The binder covers a stretch of β-strands, with neighboring loops and helices, on the tRNA threonylcarbamoyladenosine biosynthesis protein TsaE from Halanaerobiales. This surface mixes hydrophobic and acidic side chains.

Target sequence: MDDNILTIISSSEDETYSLGENIGELVEAGQIILLAGDLGAGKTVLAQGICSGLGVLEDVTSPTFNIINEYEGDFTVYHMDLYRLEKDEELYDLAIEEYLDSDGVVIIEWPDLAYDLLPPDFIYIRINRLSEEEREISIEGEGERSLTLLERLEEYVDFGY

Starting binder, an 83-residue helical miniprotein: MSFTREELYELTELARAALRRKIAAIEAEGEPKSLEGVKDYRYHRYALAVAERYLANGGDVEALSPRELRILRVEALIELRAR

A model of the two together, with the target as the first chain:
């Protein structure tokens, strides 16, 4: 039985943002967080919440054009969006692996292209639309740091969600 | 969201069938290699295992862990929305 998955229903953008805040409050240095889901699913809202929980005070915006936005909070936070990248060579050109190996916190929207570069410890979050307002959010941890984060997050999340 | 015992059982039967179809479709295309594919396949197999155990136990929610019950209720909600 695979018990490293937590599933949550979010009924609004505010709830998605609050989940992000709870995650961000639990993050340790070097945490990698992957955000998957279709356009408009709420990945950026979740990322904004995570950054808020990490103590980032400036406005967090989508990194679609810059590819990588850098913020300062409890740790340096690298917020990435790989949507526009098509080839592995682009990851090398942007030195993505250096960010993944750093002590910073890395948040990646549209992470598929980076799969082969991932260290063995990360959180993978999928957001699926259930209705106009409702989202199914599944959170999976790999590696000791990420599994610990998942267990602590479960203590935050009342199962009445 | 609260389901009666009967509602959860019936929706879980539908979820089991849907999960079996999703898994079969994935397996027919060969073992997934992308991140999304690998994670989707793992998730569907885990959810199916929970649904099958719940149904085999006659719908006994007390036998499920809190994480398992959450997954079951989420899968039930997915089937309810598909109606």
């Amino acid at each position: 039985m695979d018990d490293n998955i937590l599933t949550i229903i979010s009924s609004s953008e505010d709830e998605t943002y609050s989940l992000g805040e709870n995650i961000g409050e639990l993050v340790e240095a070097g945490q990698i967080i992957l955000l998957a889901g279709d356009l408009g699913a709420g990945k950026t809202v979740l990322a904004q919440g995570i950054c808020s929980g990490l103590g980032v005070l400036e406005d967090v915006t989508s990194p679609t054009f810059n590819i990588i936005n850098e913020y300062e909070g409890d740790f340096t936070v690298y917020h990435m969006d790989l949507y526009r990248l098509e080839k592995d060579e682009e990851l090398y050109d942007l030195a993505i692996e250096e960010y993944l190996d750093s002590d910073g916190v890395v948040i990646i929207e549209w992470p598929d292209l980076a799969y082969d570069l991932l260290p063995p410890d990360f959180i993978y979050i999928r957001i699926n639309r259930l209705s106009e307002e409702e989202r199914e959010i599944s959170i999976e941890g790999e590696g000791e740091r990420s599994l610990t984060l998942l267990e602590r997050l479960e203590e935050y999340v009342d199962f009445g969600y | 969201m609260s389901f009666t015992r009967e509602e959860l059982y019936e929706l879980t039967e539908l979820a089991r069938a849907a999960l079996r179809r999703k898994i079969a479709a994935i397996e027919a295309e060969g073992e997934p290699k992308s991140l999304e594919g690998v994670k989707d396949y793992r998730y569907h197999r885990y959810a199916l295992a929970v649904a099958e155990r719940y149904l085999a136990n006659g719908g006994d929610v007390e036998a499920l862990s809190p994480r398992e019950l959450r997954i079951l209720r989420v899968e039930a909600l997915i089937e309810l929305r598909a109606r």

All structures and binding outcomes here are computational estimates, and none has been measured. Each round substitutes binder residues in the incumbent, the best design so far, and is judged against it.

## Round 1

Q: Binder D40, R67 and R81 form salt bridges with target R126, E154 and E134, respectively. What does D40P + R67M + R81P do?

A: It is predicted to destabilize the complex severely, and no reliable binding arrangement emerges. The prolines may disrupt helices 2 and 3, but this cannot be separated from the loss of charges.

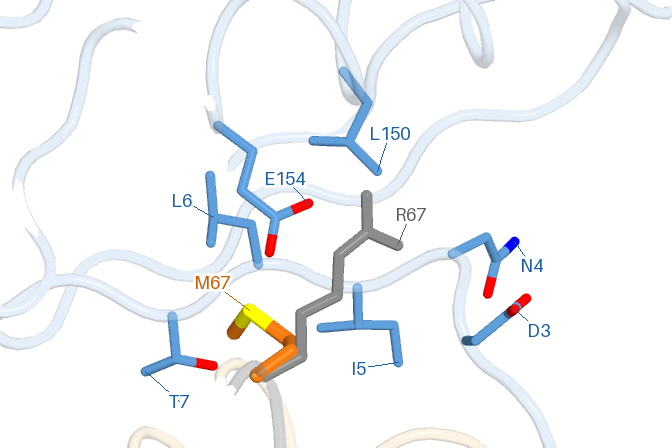
R67M overlaid on the earlier pose near target D3, L6 and E154, with the old side chain gray, the new one orange and target residues blue. In every panel, a dashed line is a polar contact in that particular model; the discussion ignores those that don't recur across predictions.

## Round 2

Q: L77, in binder helix 3, rests against target I9 and L130. How does L77Y fare?

A: Predicted affinity is higher, and this becomes the incumbent. Tyrosine keeps the I9 contact and hydrogen-bonds to target E134, although binder D40 loses its salt bridge. A ring tipped with a hydroxyl probably suits this boundary between hydrophobic and acidic surface.

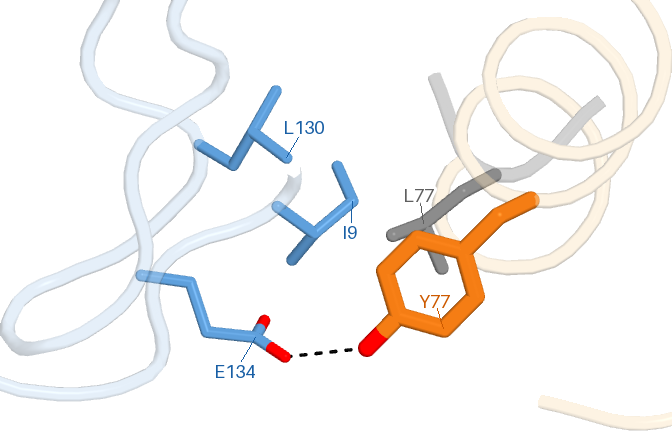
L77Y with target I9, L130 and E134.

## Round 3

Q: In helix 3, R70 contacts target L6, T7 and Y161, R73 also meets Y161, and I78 touches L130. What follows from R70S + R73S + I78Q?

A: Computed binding is about level, so the incumbent stays. S73 lets go of the target, while S70 hydrogen-bonds to the target's T7 backbone and Q78 to its E136. Gains may offset losses.

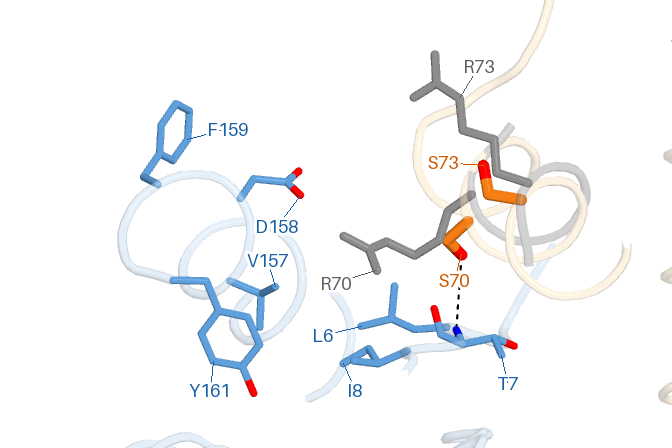
R70S and R73S near target L6, T7 and Y161.

## Round 4

Q: Binder S2 lies in a loop with no lasting target contact. Does S2H matter?

A: The calculation is essentially indifferent, and S2 stays. Histidine also makes no persistent contact, presumably being too far away.

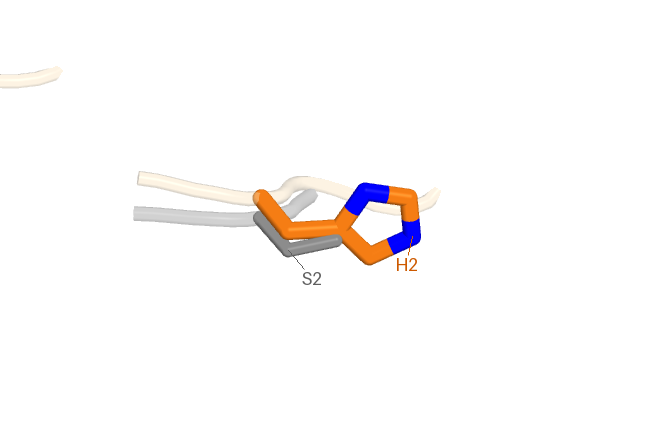
S2H, with no target residue near enough to draw.

## Round 5

Q: Y46, in binder helix 2, lies against target M1 and I5. What happens with Y46S?

A: Predicted affinity is far lower, with no dependable pose. Serine is probably too small to replace the ring's packing against the target's N-terminus.

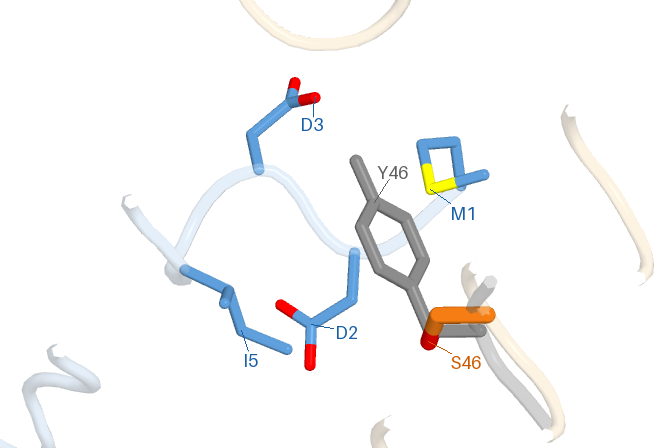
Y46S beside target M1, D3 and I5.

## Round 6

Q: Binder E68 has no stable partner, R73 meets target Y161, and Y77 engages target I9 and E134. What about E68R + R73I + Y77K?

A: The combination is strongly disfavored by the calculation, which cannot place the binder with confidence. Losing the tyrosine is a plausible cause, but no substitution is isolated.

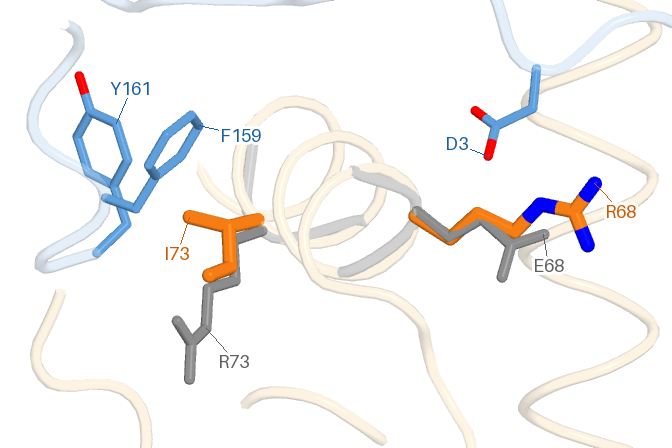
E68R and R73I overlaid on the earlier pose near target D3, F159 and Y161.

## Round 7

Q: K39, in helix 2, stretches over target F122 and Y124 and forms salt bridges with E140 and E142. What is the effect of K39V?

A: Computed binding goes down sharply. Valine touches only target Y124, and binder R42 also loses its bridge to E142. A short, nonpolar side chain apparently cannot serve both the rings and the acids.

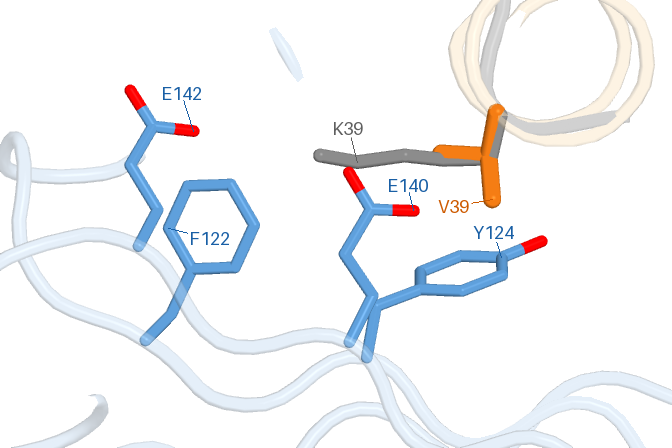
K39V with target F122, Y124, E140 and E142.

## Round 8

Q: Binder loop residue K33 grazes target Y115, R70 contacts target L6, T7 and Y161, and E75 sits near the like-charged target E136. How does K33P + R70Q + E75R compare?

A: It is expected to enhance affinity, and all three substitutions carry forward. Q70 hydrogen-bonds to the target's T7 backbone and contacts F159, while P33 and R75 only brush Y115 and E136. Relief of charge repulsion may help, though individual contributions are unknown.

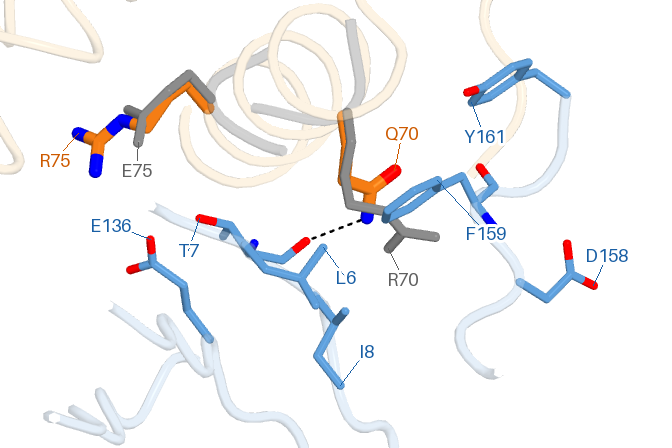
R70Q and E75R near target T7, E136 and F159.

## Round 9

Q: Binder K39 still spans target F122, Y124, E140 and E142. What does K39Y do?

A: Predicted affinity hardly moves, and lysine stays. Tyrosine lies against the same residues and hydrogen-bonds to target E142. Its reach and polar tip seem to compensate for the missing charge.

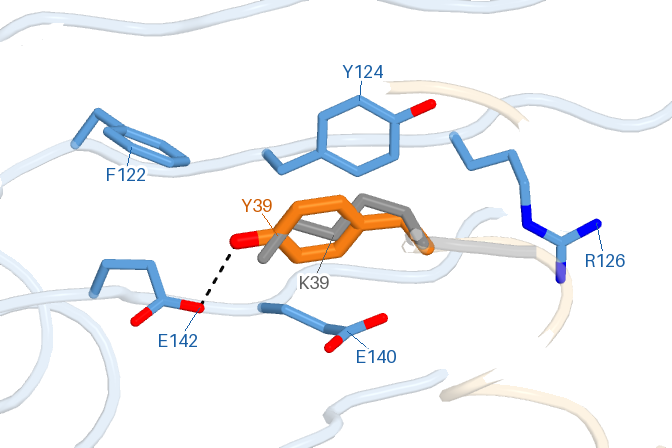
K39Y among target F122, Y124, E140 and E142.

## Round 10

Q: With binder K39 meeting the same target rings and acids, how does K39L fare?

A: This substitution is expected to reduce affinity and is dropped. Like valine, leucine retains only target Y124, suggesting that the position needs length and a polar end.

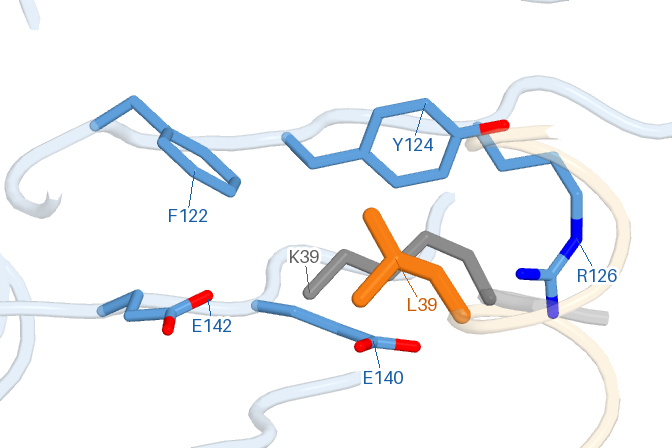
K39L near target F122, Y124 and E140.

## Round 11

Q: Binder S34 skims target D112 and Y115, L35 nestles among target P111, D112, Y115 and Y124, and L69 has no regular partner. What comes of S34L + L35F + L69W?

A: Computed binding goes down steeply. On the target, L34 of the binder meets D112 and W69 reaches F159, while F35 trades P111 and D112 for target L34 and F122. The larger ring might displace helix 2, since binder K39 and R42 lose contacts, but the cause remains uncertain.

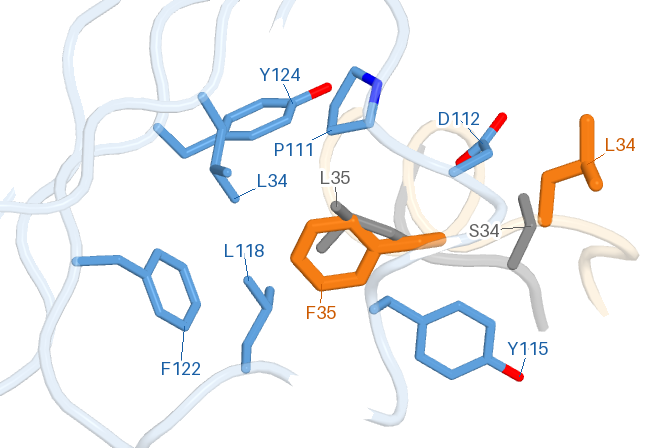
L35F and S34L near target P111, D112, Y115 and Y124.

## Round 12

Q: R42, in helix 2, hydrogen-bonds to target N4 and forms a salt bridge with E140. What happens with R42Q?

A: The calculation disfavors it, so arginine remains. Glutamine scarcely reaches target E140, and binder Y46 slips off I5. Despite new contacts elsewhere, arginine's length and charge appear to matter.

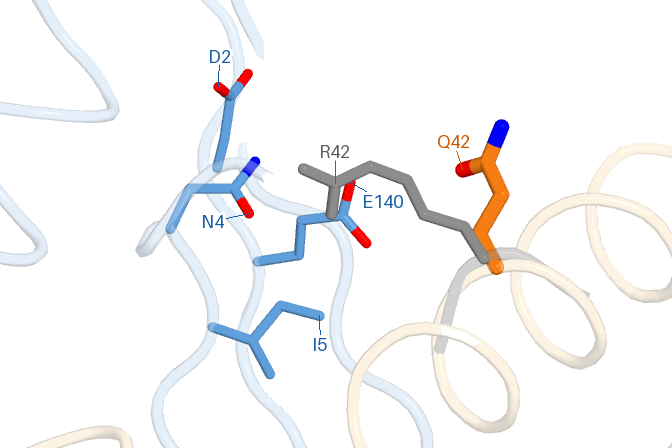
R42Q with target N4, I5 and E140.

## Round 13

Q: Binder L35 sits against target P111, D112, Y115 and Y124, Y77 against I9, L130 and E134, and I78 against L130. What does L35G + Y77L + I78R do?

A: Predicted affinity is much lower, and no trustworthy pose is found. Y77L undoes an earlier gain, but the starting design docks with that leucine. Glycine's lack of a side chain or arginine's charge at a hydrophobic contact probably adds to the damage.

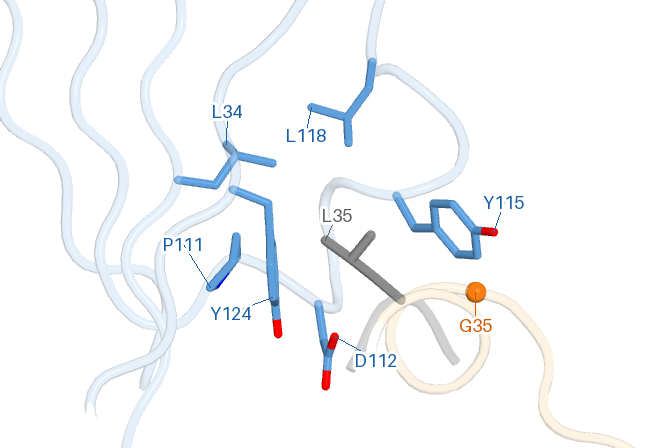
L35G overlaid on the earlier pose near target P111, Y115 and Y124.

## Round 14

Q: R67, in helix 3, hydrogen-bonds to the target's D3 backbone, touches L150 and forms a salt bridge with E154. How does R67E compare?

A: It is predicted to destabilize the complex and is set aside. Glutamate contacts target L6 and F159 but sits near E154, where like charges probably repel.

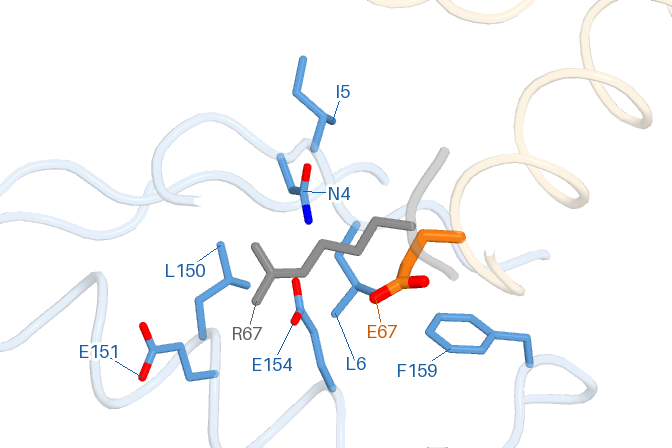
R67E near target L6, E154 and F159.

## Round 15

Q: Binder R67 still engages target D3, L150 and E154. What is the effect of R67F?

A: Computed binding goes up, and the variant becomes the incumbent. The ring fits against target N4, I5, L6, L150 and E154, while binder R42 and Y46 exchange hydrogen-bond partners. Broader packing apparently outweighs the lost salt bridge.

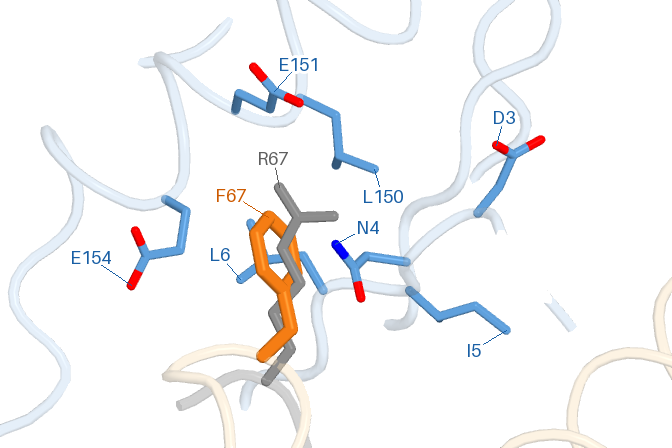
R67F among target N4, I5, L6, L150 and E154.

## The resulting design

The best design overall carries K33P + R67F + R70Q + L77Y + E75R. Its interface is modelled with confidence, and its predicted affinity is far higher than the starting binder's.

Final sequence: MSFTREELYELTELARAALRRKIAAIEAEGEPPSLEGVKDYRYHRYALAVAERYLANGGDVEALSPFELQILRVRAYIELRAR

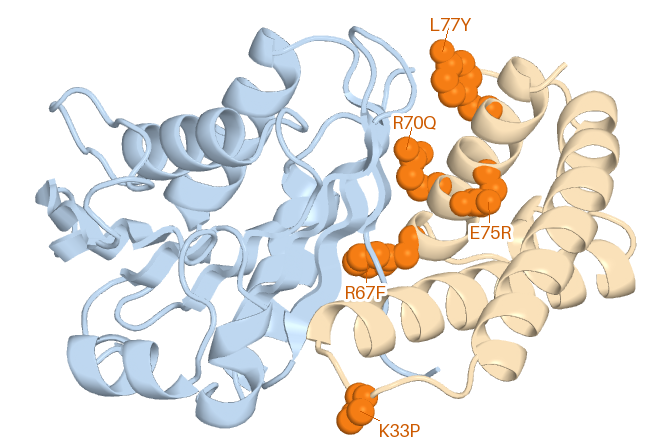
The final complex, with the target pale blue, the binder pale orange and substituted side chains as orange spheres.

## What the target wants

On binder helix 2, the predictions favor a long side chain with a polar tip at 39, lysine or tyrosine, spanning target F122, Y124 and the adjacent acids. They also favor arginine at 42 facing target E140, and tyrosine at 46 against target I5. Leucine at 35 fills the patch by target Y115, though it is only ever replaced in combination.

On helix 3, they favor phenylalanine at 67 beside target L6 and L150, and tyrosine at 77 linking target I9 and E134. Binder Q70 and R75, with loop residue P33, are supported only as a group.

The calculations argue against valine or leucine at 39, glutamine at 42, serine at 46 and an acid at 67. Prolines within the contact helices and either glycine or phenylalanine at 35 are also suspect, although that evidence comes from combined substitutions.